Biochemist: Which surface of the target, a Roadblock/LAMTOR2 domain-containing protein from Nitrosopumilales, does our 86-residue minibinder cover?

The target is: MSDSNYDKVKHLVEVEDDILAVFTVALGRENHMENLSIAKNAKITENFVDNIFAKLQGNFRNMKEELERDNILGRLKWTINETERIRTLIIYEKDRAVFVLIKSTTSLSDTVDNILGYYYESEDPPKDLFRI

The starting binder is: SEERRQLAIRLLKEVIAVNSERGDDVEARRARKALEFVRASPGDPEALAKNLRFAFFLIKRFLRRQADEYGDPEAAALLEALRAQQ

Structure prediction before any mutation:
């Protein structure tokens, strides 16, 4: 995947009110955020985002390794962690993961379908399966 | 280009009108924001190219829905025409 895919998601921070922050994490051995972009109106700090990443960093690589083992399921494309206040969408590229922090206050399908549709350049309309 | 910008403006207005009439306030709001950014000064070509990319993503999704869900042959033809310009 190229940086143009990340640039598309980074642009969504400017146009989607529900996106709080976007950053990348290399899938190598380092556990730090790169390319952090915080939404202008999110009223959150880099330290707040660091604290959320600290909670997630222990497991996202392990999940990729386990799900891809023996190539039964194919490559892991993306995951979502839904808590009462924050959705975390993780999109897995070859050498990095793109993290998108989203307010949990709106329909899952409205925001996540828009992000994934734009990222993968899908012409499909939003899917009902994410409604509710 | 200025021609693509004007096309995006015309098509986003249609996206807004149809989604507003249909009660799809989320898609209408997204299209309104995309329109605002495309109308911004054309003196920033990098910003314009970025904004047009998002605008045409919304337009193509809309046309696909019009063609598939609402059976609109004009939307299907326009979608094919936009694909050919890539």
């Amino acid at each position: 995947m190229s940086d143009s895919n990340y640039d598309k998601v980074k642009h969504l921070v400017e146009v989607e009110d529900d996106i709080l922050a976007v950053f990348t994490v290399a899938l190598g051995r380092e556990n730090h955020m790169e390319n952090l972009s915080i939404a202008k109106n999110a009223k959150i700090t880099e330290n707040f985002v660091d604290n959320i990443f600290a909670k997630l960093q222990g497991n996202f690589r392990n999940m990729k390794e386990e799900l891809e083992r023996d190539n039964i399921l194919g490559r892991l494309k993306w995951t979502i962690n839904e808590t009462e206040r924050i959705r975390t969408l993780i999109i897995y590229e070859k050498d990095r993961a793109v993290f998108v922090l989203i307010k949990s206050t709106t329909s899952l399908s409205d925001t996540v379908d828009n992000i994934l549709g734009y990222y993968y350049e899908s012409e499909d309309p939003p899917k009902d399966l994410f409604r509710i | 280009s200025e021609e693509r910008r004007q096309l995006a403006i015309r098509l986003l207005k249609e996206v807004i009108a149809v989604n507003s009439e249909r009660g799809d306030d989320v898609e209408a709001r997204r299209a309104r924001k995309a329109l605002e950014f495309v109308r911004a000064s054309p003196g920033d070509p990098e910003a314009l190219a970025k904004n047009l990319r998002f605008a045409f993503f919304l337009i193509k999704r809309f046309l696909r829905r019009q063609a598939d869900e609402y059976g609109d042959p004009e939307a299907a033809a326009l979608l094919e025409a936009l694909r050919a310009q890539q």

Structural biologist: Mainly through helices 2 and 3, it covers the target helices bearing H11, L12 and V15, and N114 and Y118, plus the acidic loop around E123. Every structure and binding effect we discuss is computed, not measured.

Biochemist: Does binding get worse or better with the first candidate, L7→P, E21→R and F56→Y?

Structural biologist: Better, the prediction says, so it becomes the current lead. None of these positions touches the target steadily, before or after. The binder shifts, its R30 gaining a salt bridge to target D110 as its K33 loses one to D17, but the contacts don't reveal which mutation helps.

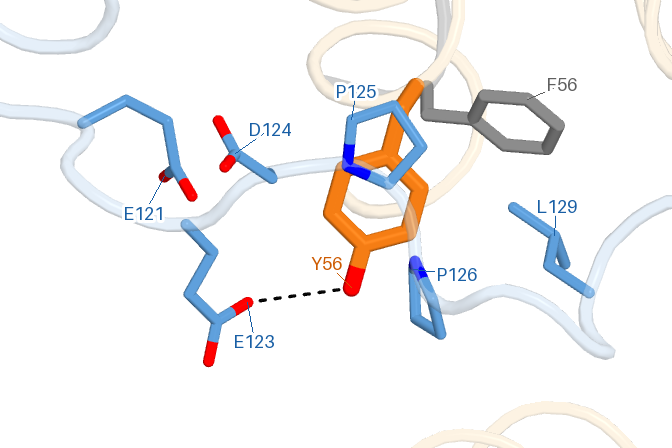
F56→Y near target P125, P126 and L129, with the old binder laid onto the new pose (old side chain gray, new orange, target residues blue). Here and below, any dashes link polar atoms that lie close in one sampled model; the text follows the consensus of the predictions, so the two can differ.

Biochemist: After L11→I and F57→H, does binding go down?

Structural biologist: Yes, predicted binding goes down. In helix 3, F57 lies against target G117, Y118 and E121. Histidine keeps G117 and Y118 and hydrogen-bonds to N114, while binder R61 loses its own bond to N114. Binder I11 reaches target F130, but the new contacts apparently don't compensate.

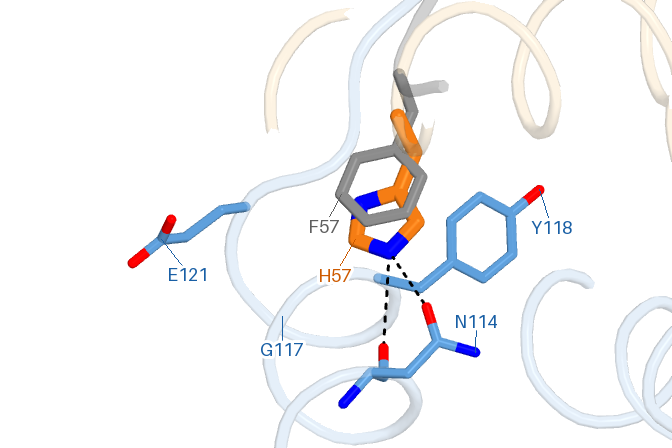
F57→H beside target N114, G117, Y118 and E121.

Biochemist: Is R30→M with K50→D and F54→M an improvement?

Structural biologist: No, a large predicted regression, with no reliable placement of the binder. In the current lead, R30 pairs with target E16 and D110, K50 pairs with D7, and F54 covers H11, L12, V15 and Y118. Removing positive charge, putting an acid near D7 and losing the ring could each contribute.

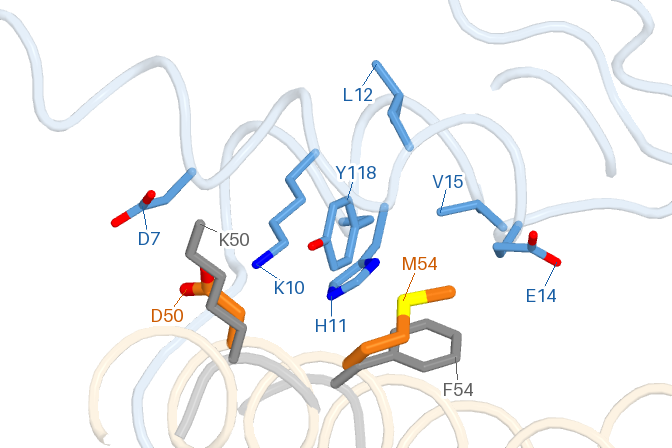
F54→M and K50→D near target D7, H11, V15 and Y118.

Biochemist: Is binding lower or higher after R29→W, F37→V and Y56→F?

Structural biologist: Far lower by prediction, and the new contacts are too uncertain to read. In helix 2, F37 rests on target H11, E14 and V15, which valine may be too short to reach. Binder R29 only grazes the target and Y56 has no stable contact, though neither mutation can be cleared.

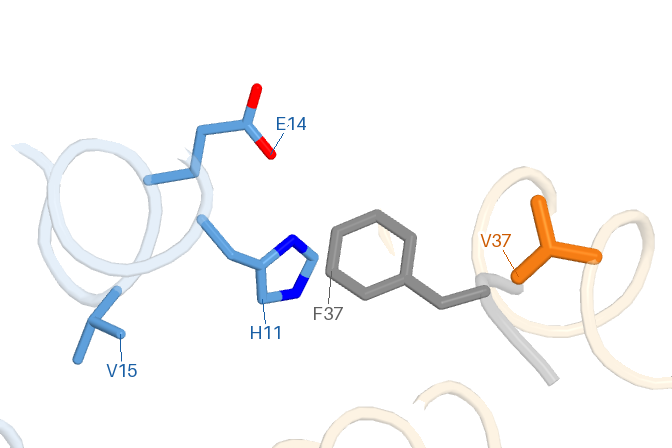
F37→V beside target H11, E14 and V15.

Biochemist: Your verdict on F37→N, F54→N and F57→Q: help, hindrance or neither?

Structural biologist: A major hindrance in the model, which finds no convincing complex. These phenylalanines cover the target from H11 and V15 across to Y118. Small polar amides offer less surface and cost more to remove from water, so they probably suit this patch poorly.

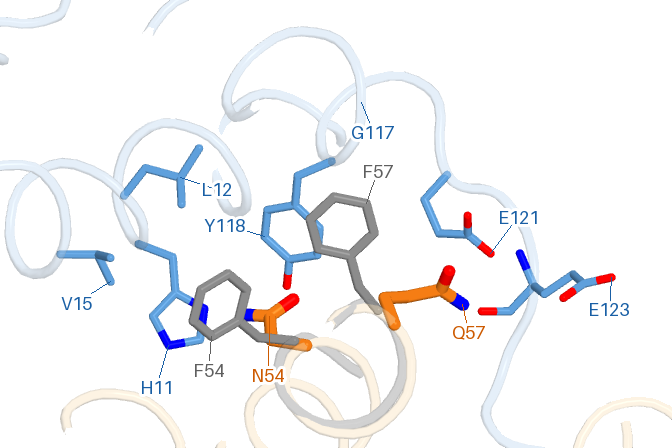
F57→Q and F54→N near target H11, V15 and Y118, with the variant laid onto the earlier pose.

Biochemist: Do A8→Y and R30→P make binding worse or better?

Structural biologist: Worse, as predicted here. Proline only brushes target E16 and N114, giving up the arginine's salt bridges, and it may also distort helix 2. The binder's new Y8 meets target L129, but the pair still falls short.

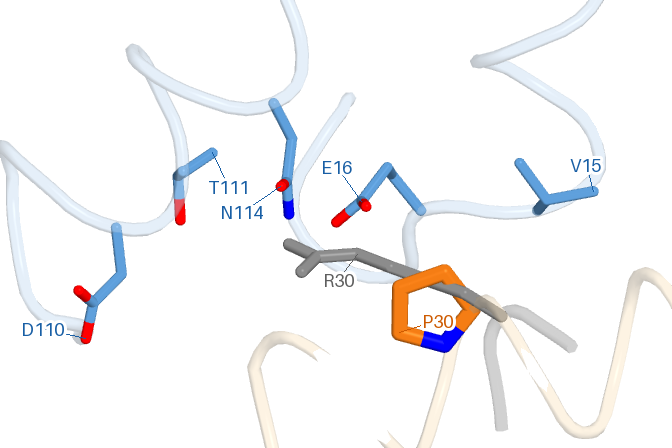
R30→P near target E16, D110 and N114.

Biochemist: Does binding drop with K33→E, Y56→F and L82→I?

Structural biologist: Yes, it is predicted to drop steeply, leaving no dependable arrangement. Binder K33 leans on target V15, next to the acidic E16 and D17, where glutamate might be repelled. Binder Y56 and L82 lack steady contacts, so their share is unexplained.

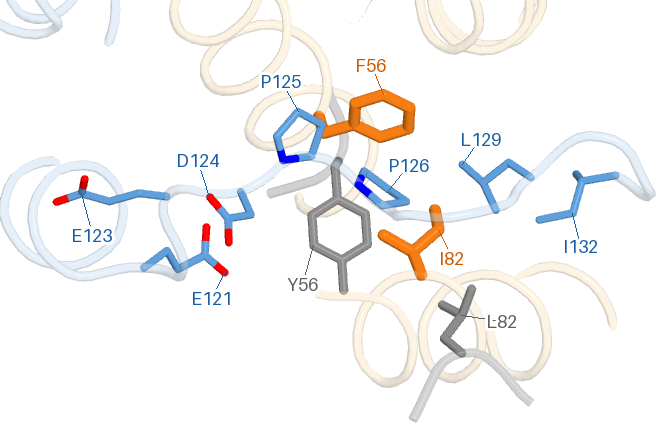
Y56→F and L82→I near target P125, P126, L129 and I132.

Biochemist: Do N51→I, Y56→E and L82→E improve on the current lead?

Structural biologist: No, the computed result is a severe regression, with the binder's position unresolved. Isoleucine cannot reproduce the hydrogen bond from N51 to target H11. The glutamates also bring negative charge near an already acidic target loop, which may add to the damage.

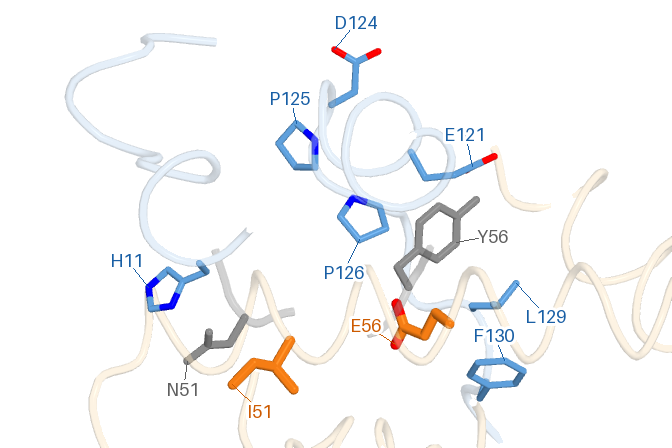
Y56→E and N51→I with target H11, E121, D124 and P126.

Biochemist: Lower or higher binding after F57→A, K60→E and R61→K?

Structural biologist: Expected binding is much lower, and no trustworthy complex emerges. Along helix 3, alanine removes the ring lying on target Y118, glutamate reverses the charge paired with target E123, and lysine may not preserve the hydrogen bond to target N114. Their effects can't be separated.

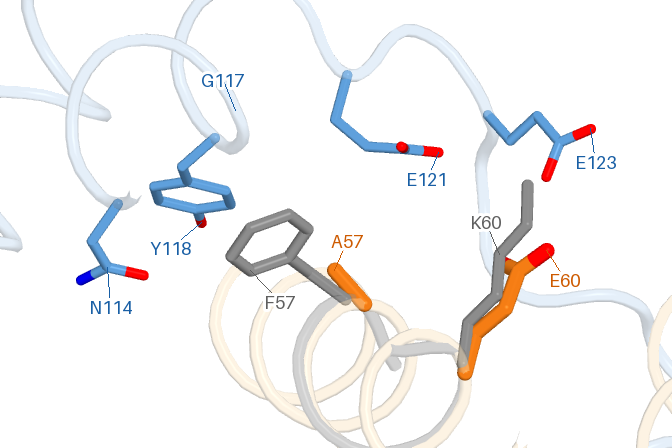
F57→A and K60→E near target Y118, E121 and E123, with the variant laid onto the earlier pose.

Biochemist: Are K60→Y and E80→A a help, a hindrance or neither?

Structural biologist: A predicted help, and both enter the current lead. Binder K60 forms a salt bridge with target E123; tyrosine instead lies along E123 and D124 and hydrogen-bonds to the D124 backbone. That may fit the loop more snugly than a flexible lysine. Binder R64 also gains a salt bridge to target E121. Position 80 makes no steady contact either way, though alanine could help by favoring helix 4.

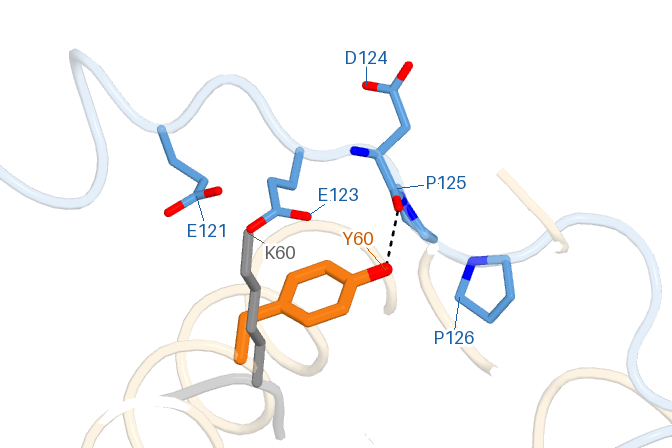
K60→Y beside target E123, D124 and P125.

Biochemist: Is binding worse or better with F54→G and Y60→H?

Structural biologist: Far worse in the prediction, which cannot settle on a placement. Glycine removes the side chain covering target L12, V15 and Y118, and may loosen helix 3. Histidine, shorter than tyrosine, may also miss the backbone of target D124.

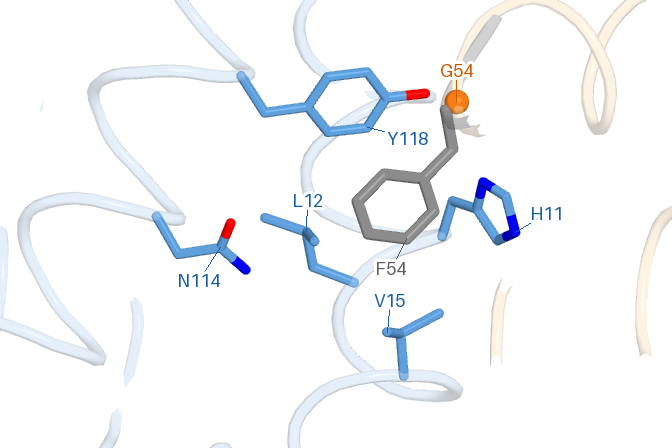
F54→G near target H11, L12, V15 and Y118, with the variant laid onto the earlier pose.

Biochemist: Does binding fall after F57→L and R64→Y?

Structural biologist: Yes, modelled binding falls sharply, with no credible docking. Leucine stays hydrophobic but lacks the flat face that F57 presents to target G117 and Y118. Tyrosine cannot keep R64's salt bridges to target E121 and E123. Either loss could matter.

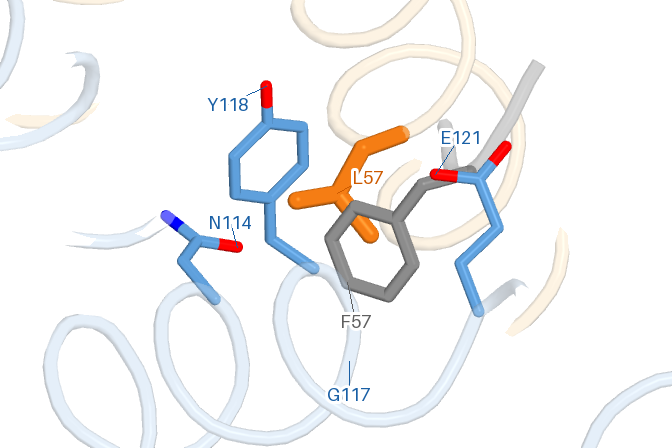
F57→L beside target G117, Y118 and E121.

Biochemist: Does F57→I with L78→F represent an improvement?

Structural biologist: No, a large computed regression, and the geometry is uncertain. Binder R64 is retained this time, which strengthens the suspicion that position 57 needs its phenyl ring. Still, binder L78 only skims target I132, and a bulkier residue there might disturb helix 4.

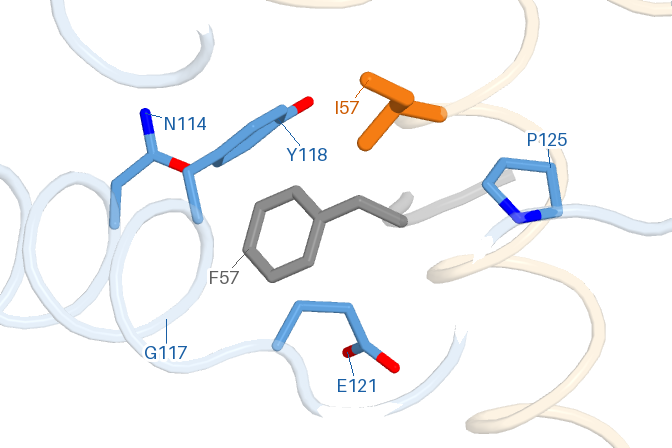
F57→I beside target N114, G117, Y118 and E121.

Biochemist: Is binding lower or higher with F54→W, F57→P and R64→D?

Structural biologist: Much lower, according to a prediction that yields no clear interface. Tryptophan may crowd F54's site by target V15 and Y118, proline removes the neighboring ring and could kink helix 3, and aspartate brings like charge toward target E121 and E123.

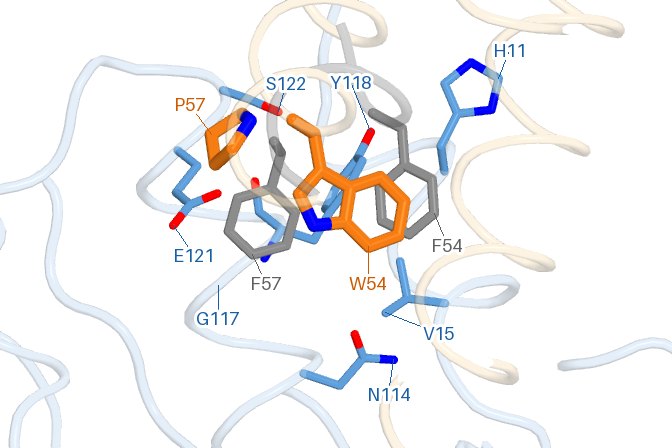
F54→W and F57→P near target H11, V15, G117 and Y118.

Biochemist: What is your verdict on R30→W and R61→Q?

Structural biologist: A help to predicted binding, so this candidate becomes the current lead. R30 forms a salt bridge with target E16 and touches D110 and N114. Tryptophan reaches the hydrophobic L12, V15 and I115 while still touching N114 and hydrogen-bonding to E16, so it plausibly buries more surface between the target helices. Binder Q61 keeps the bond to target N114, and binder E27 adds one. The tryptophan looks the likelier cause, but it isn't tested alone.

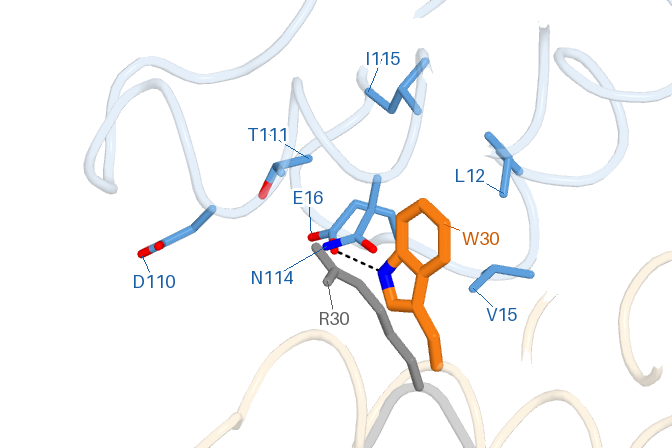
R30→W among target L12, V15, E16, N114 and I115.

Biochemist: Does binding get worse or better with E27→S and L82→F?

Structural biologist: Worse, by the model's estimate. Serine keeps the hydrogen bond to target N114 but loses glutamate's packing against it. Phenylalanine retains leucine's contacts with target P126, L129 and I132 and adds D128. However, binder Y56 loses P126 and F57 loses G117, hinting that extra bulk displaces neighbors.

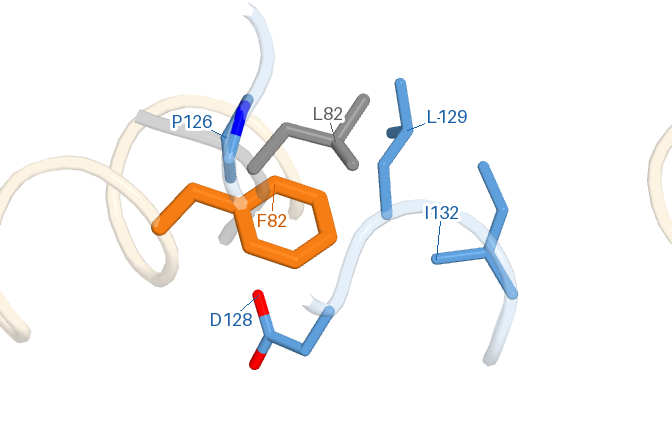
L82→F beside target P126, D128, L129 and I132.

Biochemist: After K50→F and F54→Y, does binding go down?

Structural biologist: Yes, a long way in the prediction, with no well-defined complex. Binder K50 rests against target H11, as does F54. Tyrosine adds just a hydroxyl, but burying it by target L12 and V15 could be costly. The mutation at 50 may equally be responsible.

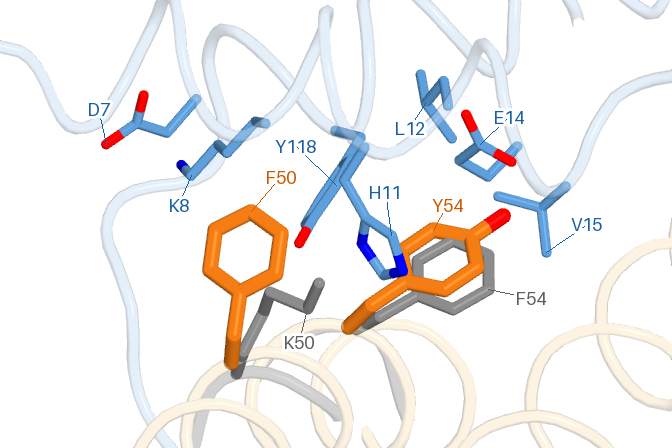
F54→Y and K50→F near target H11, L12, V15 and Y118.

Biochemist: Is the candidate with F54→L, L78→M and R83→W an improvement?

Structural biologist: No, a large predicted regression. Leucine still touches target H11, V15 and Y118 but no longer reaches L12. In helix 4, methionine loses L78's contact with target I132, and tryptophan gives up R83's salt bridge to target E123. Several parts of the interface seem to weaken together.

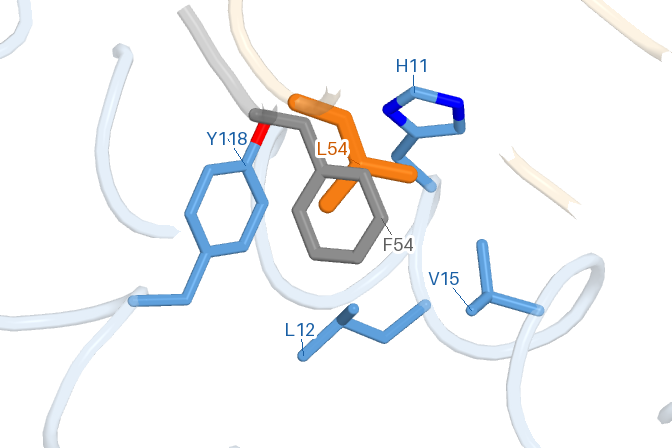
F54→L beside target H11, L12, V15 and Y118.

Biochemist: Which design comes out best overall?

Structural biologist: The one carrying L7→P, E21→R, R30→W, F56→Y, K60→Y, R61→Q and E80→A. It is predicted to bind far better than the start, with a confidently modelled interface.

Its sequence is: SEERRQPAIRLLKEVIAVNSRRGDDVEARWARKALEFVRASPGDPEALAKNLRFAYFLIYQFLRRQADEYGDPEAAALLAALRAQQ

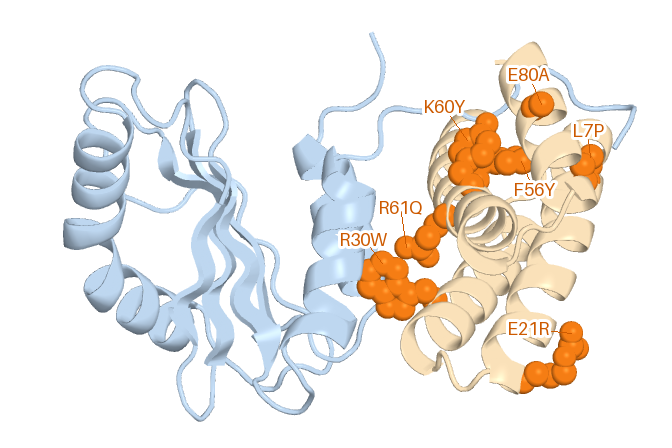
The final complex, with the target pale blue, the binder pale orange and side chains that differ from the start as orange spheres.

Biochemist: So what does this target want from a binder?

Structural biologist: The predictions favor aromatic cover on its helices: binder W30 against L12, V15 and I115, F54 against H11, L12, V15 and Y118, and F57 over G117 and Y118, with F37 alongside. Binder E27 and Q61 supply hydrogen bonds to target N114. At the acidic loop, they favor a backbone-bonding tyrosine at binder position 60 and positive charges at 64 and 83, while binder P7, Y56, L78 and L82 meet the hydrophobic residues of the target's tail.

They disfavor replacing F54 or F57, even with similar side chains, putting proline at binder positions 30 or 57, and adding acids opposite acidic target residues. Because the mutations always come in groups, each single-position preference remains an inference.